Q: The target is the molybdopterin synthase sulfur carrier subunit: MKVKVLFFASCREMAGTKETSLELPGDSSSIAQLREHIVKKLPGLQPVAATVTLALNQEYLDPEQDAPLKEGDEVAFIPPISGG

The starting binder is a nanobody, numbered sequentially along its chain: ELQLVESGGGLVQAGGSLTVSCAASGRTFGIIELGWSRQAPGKERELVAGILDGEFTVYADSVKGRFTISRDNAKNTLYLQMNSLKPEDTAMYYCAALREYYLPGGGLSITPYWGQGTQVTVSG

In silico complex, binder last:
Amino acid sequence: MKVKVLFFASCREMAGTKETSLELPGDSSSIAQLREHIVKKLPGLQPVAATVTLALNQEYLDPEQDAPLKEGDEVAFIPPISGG
Amino acid sequence: ELQLVESGGGLVQAGGSLTVSCAASGRTFGIIELGWSRQAPGKERELVAGILDGEFTVYADSVKGRFTISRDNAKNTLYLQMNSLKPEDTAMYYCAALREYYLPGGGLSITPYWGQGTQVTVSG
Repeated sequence: MKVKVLFFASCREMAGTKETSLELPGDSSSIAQLREHIVKKLPGLQPVAATVTLALNQEYLDPEQDAPLKEGDEVAFIPPISGG
Repeated sequence: ELQLVESGGGLVQAGGSLTVSCAASGRTFGIIELGWSRQAPGKERELVAGILDGEFTVYADSVKGRFTISRDNAKNTLYLQMNSLKPEDTAMYYCAALREYYLPGGGLSITPYWGQGTQVTVSG
């Protein structure tokens, strides 16, 4: 399956691009597998790929949340503005 | 230096509506992400809504369909329109921004900024 991956702010710098198309194995890949495979395609993301904030189809995922993916899904890599 | 000041919080009945605002002042150039987070008593701060690259919006599942994030670029003001409020929406609401700027020598820096928060209390 193919998914669209978007990168914002520092994630964009680490990825070297604003977006990419990612091919995932099988028809039942998940967010966990996306985090794994995106580093293979874009190695600059290794420091953050396991822990960065993700949004699936413009909805924030909770930190440890896994979710199934389908053809044409859009996943955004968003640097956290957490602090304080 | 960039400053963020929230306003518009208050006490509201369940089912009601409220708009909170965040005024940005000072060095407002280079803002690439704006957003709202909230923290309820005894809980960790959570993301509520964000605008990335000025137009890409994201919402937490718990507020989707009820809350709307927007901005007025002319006034450097970020808004969160909150409808169908529930007691579990009670929290301190924080505005946040990411600002980028170029370093001497050509590098790029990305810096987070936070406001002091505005309290929203939903009763009933």

Where do they meet?

A: The binder's CDR2 lies across target Phe8 and pairs its backbone with target Gln58 and Tyr60. Residues from CDR1, CDR3 and the framework gather around Ile81 in the target's tail. All structures and outcomes here are computed predictions, untested by experiment.

Q: Would you expect E33A with F56T to help this binder engage the target?

A: No, the pair should hinder engagement severely. Binder Glu33 originally rests against target Ile81, while binder Phe56 covers target Leu6, Phe8, Gln58, Glu74 and Ala76. The new design has no reliable modelled placement. Losing the broad aromatic contact is a plausible cause, but the two substitutions cannot be separated.

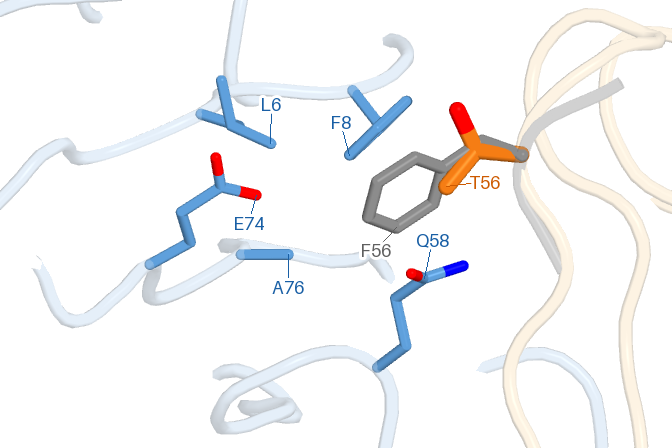
F56T beside target Leu6, Phe8, Gln58, Glu74 and Ala76, with the old side chain gray, the new one orange and target residues blue. Here and below, any dashes link polar atoms that lie close in one sampled model; the text goes by what most predictions agree on, which may be fewer bonds.

Q: In which direction does P112Y push binding?

A: Nowhere much; predicted binding stays put. Pro112 in the binder's CDR3 has no lasting target contact. Tyrosine reaches target Pro80 and Ile81 and hydrogen-bonds to the Pro80 backbone, yet these additions bring no clear benefit, so proline stays.

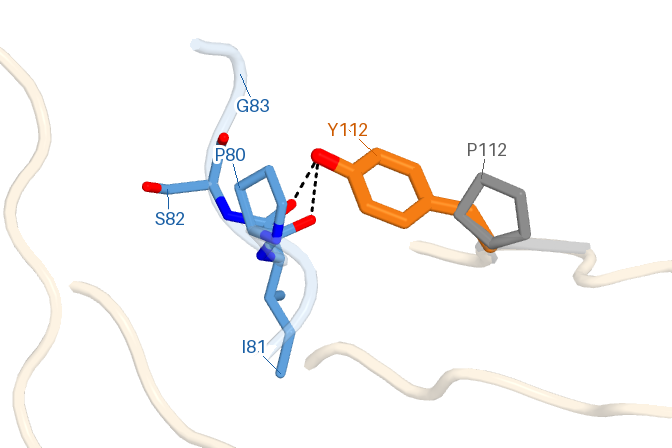
P112Y beside target Pro80, Ile81, Ser82 and Gly83.

Q: Can you tell me whether D53Y damages the interface?

A: Yes, binding is predicted to suffer. Asp53 in the binder's CDR2 touches target Phe8 and forms a salt bridge with target Arg12. Tyrosine contacts both and hydrogen-bonds to the backbone of target Ala9, but that apparently cannot replace the charge pairing.

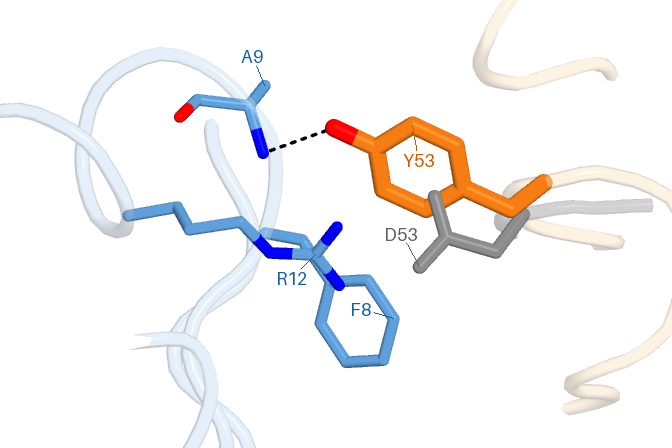
D53Y beside target Phe8, Ala9 and Arg12.

Q: Should V58I with L98V help engagement?

A: No, they are expected to hinder it. In CDR2, Ile58 keeps valine's contacts with target Ala55, Gln58, Glu59 and Tyr60 and adds Ile78. In CDR3, however, Val98 only grazes target Ile81, which leucine sat against, and binder Phe56 loses target Ala76. Either substitution could be responsible.

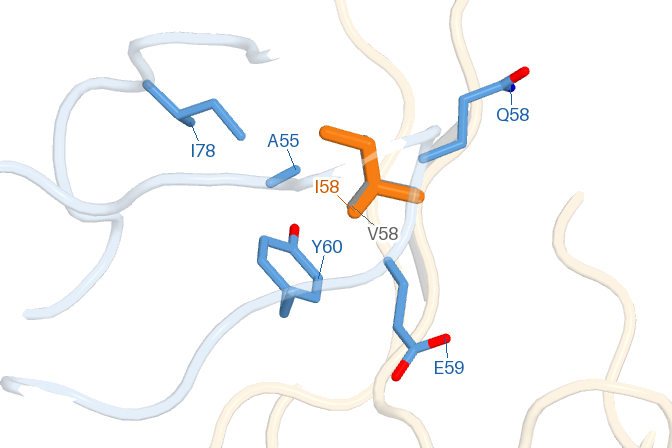
V58I beside target Ala55, Gln58, Glu59, Tyr60 and Ile78.

Q: Which way does V58L alone move binding?

A: Downward, in the prediction. Leucine also reaches target Ile78, but gives up Glu59. This binder position lies between Thr57 and Tyr59, both of which make backbone hydrogen bonds to the target, so compact, strand-favoring valine may fit that pairing better.

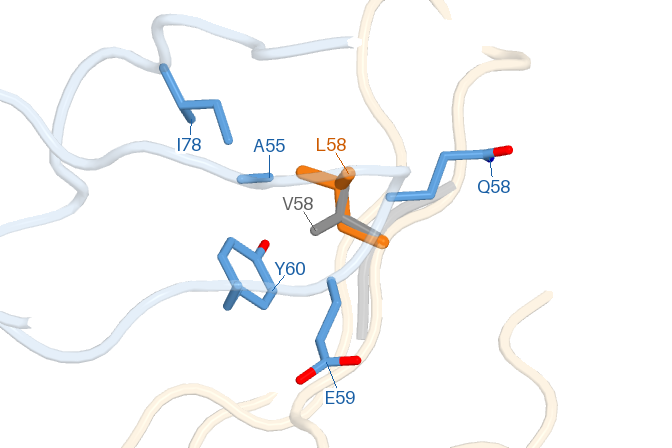
V58L beside target Ala55, Gln58, Glu59, Tyr60 and Ile78.

Q: Does E33Y damage the interface?

A: No, it is predicted to benefit binding. In CDR1, tyrosine keeps glutamate's contact with target Ile81 and adds a hydrogen bond to target Tyr60. Binder Leu47 now meets Ile81 too. An aromatic ring probably suits this hydrophobic neighbor better than a carboxylate does. This becomes the working design.

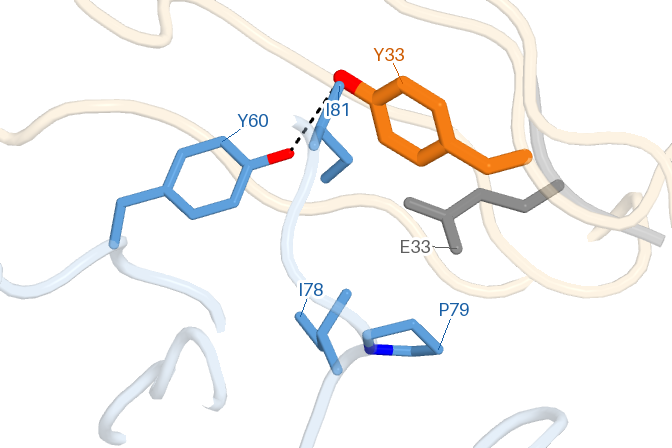
E33Y beside target Tyr60, Ile78, Pro79 and Ile81.

Q: Would you expect Y33E with E100V to help that working design?

A: No, modelled engagement weakens. Restoring binder Glu33 keeps the contact with target Ile81 but removes the bond to target Tyr60. In CDR3, Glu100 only brushes target Ala9, and valine finds no steady partner. The reversal is the likelier cause, given the previous design, although valine may contribute.

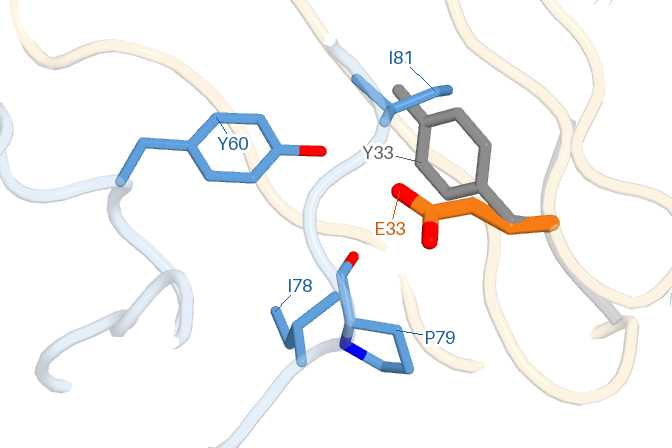
Y33E beside target Tyr60, Ile78, Pro79 and Ile81.

Q: In which direction does G50M push binding?

A: Predicted binding goes down. Gly50 in the binder's CDR2 scarcely reaches target Tyr60. Methionine presses against target Tyr60 and Ile81, and binder Glu100 gains hydrogen bonds to target Ser10, but binder Tyr33 loses its bond to Tyr60. The added side chain may crowd this part of the interface.

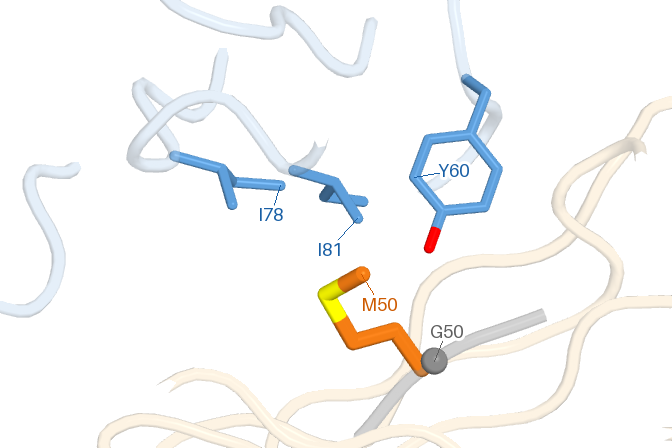
G50M beside target Tyr60, Ile78 and Ile81.

Q: Can you tell me whether G50R harms the interface?

A: Yes, predicted binding suffers badly. No dependable arrangement of the complex emerges, so there are no new contacts to read. A long, charged side chain is presumably hard to accommodate where glycine sat close to target Tyr60.

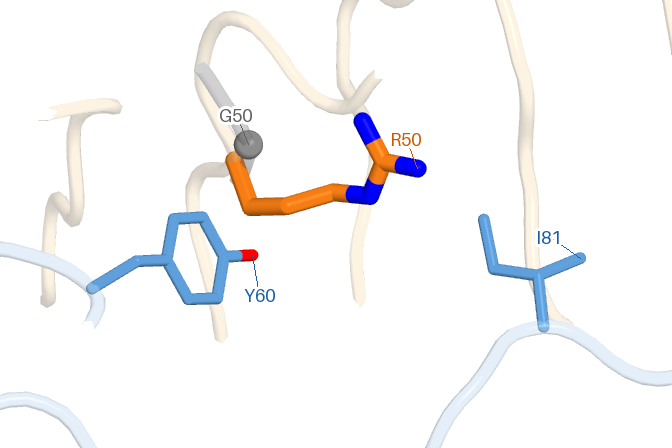
G50R beside target Tyr60 and Ile81.

Q: Would P112E help the binder engage?

A: Yes, it is expected to help. Where proline had no steady partner, binder Glu112 lies against target Ile81 and Ser82 and hydrogen-bonds to both the backbone and side chain of Ser82. Binder Tyr33 loses its bond to target Tyr60, but the hold on the tail seems to outweigh that. The working design now carries E33Y and P112E.

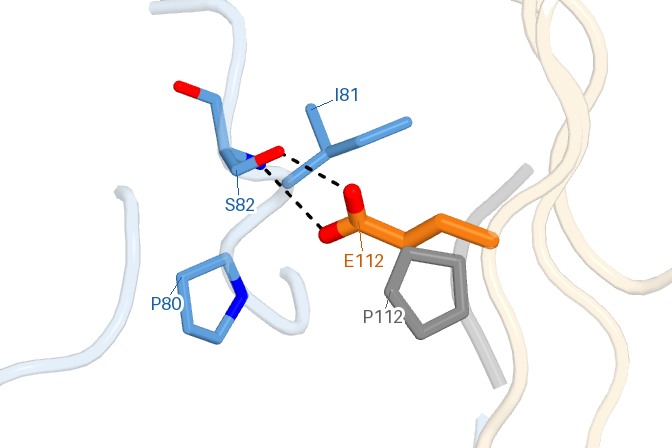
P112E beside target Pro80, Ile81 and Ser82.

Q: Where does E112V take binding?

A: Downward, by the prediction. Valine's side chain cannot hydrogen-bond, and the contacts with target Ile81 and Ser82 disappear. Binder Arg45 also leaves target Gly83. A salt bridge gained between binder Lys64 and target Glu59 apparently does not compensate, so glutamate stays.

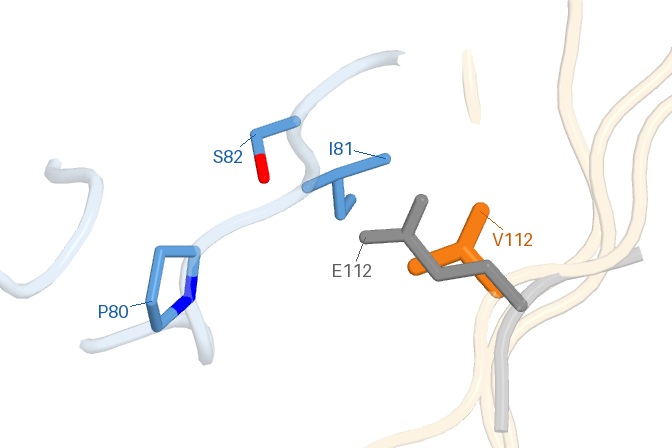
E112V beside target Pro80, Ile81 and Ser82.

Q: Do T57N and E100L together damage the interface?

A: Yes, binding is expected to suffer. In the working design, binder Thr57 makes both a backbone and a side-chain hydrogen bond to target Gln58, and asparagine keeps only the first. Binder Glu100 by now bonds to the backbone and hydroxyl of target Ser10, which leucine hardly reaches. Binder Leu108 gains target Glu13, while binder Trp114 loses target Gly83. The lost polar contacts probably matter, though neither substitution is isolated.

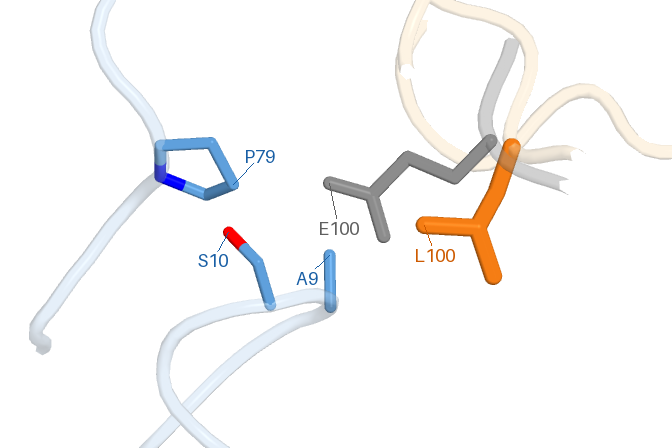
E100L beside target Ala9, Ser10 and Pro79.

Q: Would you expect G50T to help?

A: No, it should hinder engagement in the model. Threonine turns glycine's faint contact with target Tyr60 into a hydrogen bond, and binder Tyr33 gains target Ile78, so the contacts do not explain the decline. Taken with methionine and arginine, it suggests this position needs glycine's small size or backbone freedom.

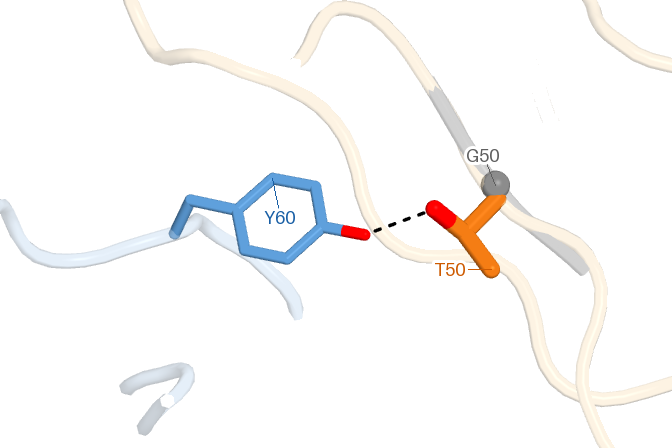
G50T beside target Tyr60.

Q: In which direction do D53N and F56M push binding?

A: Steeply downward, as predicted. Binder Asn53 keeps target Phe8 and bonds to the backbone of target Ala9, but loses the salt bridge to Arg12, which binder Glu55 picks up. Binder Met56 retains target Phe8 and Gln58 while losing the ring's contacts with Leu6 and Ala76. Binder Trp114 also leaves target Gly83. Both the lost charge and the narrower coverage may contribute.

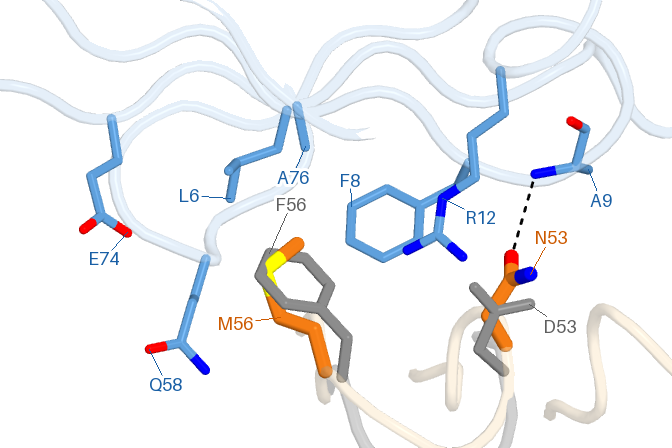
F56M and D53N beside target Leu6, Phe8, Ala9, Arg12, Gln58 and Ala76.

Q: Does L52Y with Y102P hurt the interface?

A: No, predicted binding holds about level. In CDR2, Tyr52 keeps leucine's contacts with target Phe8 and Ile78, adds Pro79 and Tyr60, and hydrogen-bonds to the latter. Binder Leu98 also reaches Pro79. In CDR3, Pro102 gives up tyrosine's contact with target Glu13. Gain and loss may cancel, or both may matter little. The working design is unchanged.

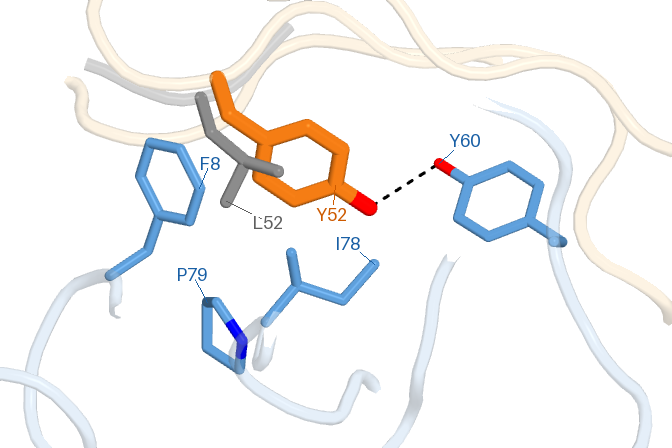
L52Y beside target Phe8, Tyr60, Ile78 and Pro79.

Q: Would you expect I32V with F56Y to help engagement?

A: Yes, the pair is predicted to help, and both are kept. In CDR1, Val32 touches target Ala9 as isoleucine did. Binder Tyr56 covers target Leu6, Phe8, Gln58 and Ala76, just like phenylalanine. The only added contact is between binder Leu98 and target Pro79, so the contacts explain little, and neither substitution can take the credit alone.

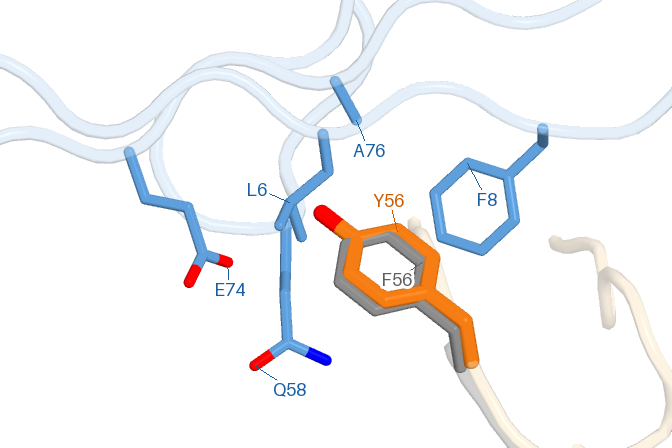
F56Y beside target Leu6, Phe8, Gln58, Glu74 and Ala76.

Q: Which design comes out best overall?

A: The one carrying I32V, E33Y, F56Y and P112E, which is predicted to be far better than the start and has a confidently modelled interface: ELQLVESGGGLVQAGGSLTVSCAASGRTFGIVYLGWSRQAPGKERELVAGILDGEYTVYADSVKGRFTISRDNAKNTLYLQMNSLKPEDTAMYYCAALREYYLPGGGLSITEYWGQGTQVTVSG

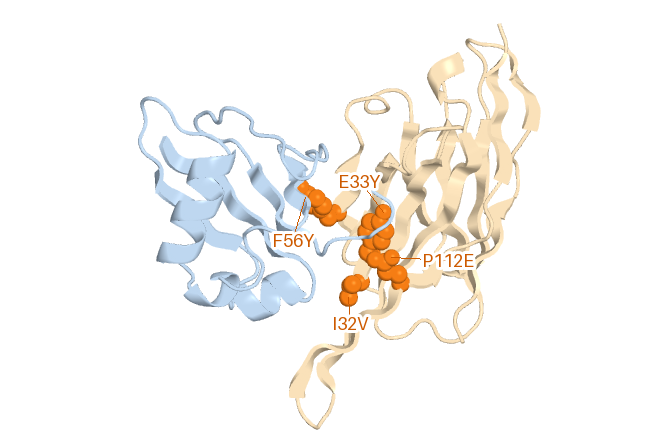
The whole final complex, with the target pale blue, the binder pale orange and the side chains that differ from the start as orange spheres.

Q: What does this target want from a binder?

A: Around target Phe8, the predictions favor an aromatic ring at binder position 56 and an aspartate at 53 to pair with target Arg12. Along target Gln58 to Tyr60, they favor backbone pairing through binder Thr57 and Tyr59, with valine between them and glycine at 50. At the tail, they favor binder Tyr33 and Leu98 against target Ile81, and Glu112 accepting hydrogen bonds from target Ser82. Binder Glu100 offers similar bonds to target Ser10. The evidence for binder positions 56, 57, 98 and 100 comes only from paired substitutions.

The predictions argue against adding a side chain at binder position 50, enlarging 58, removing the charge at 53 or the ring at 56, and swapping the hydrogen-bonding glutamates for aliphatic residues. Extra contacts alone are a poor guide, since several designs gain them and fare no better.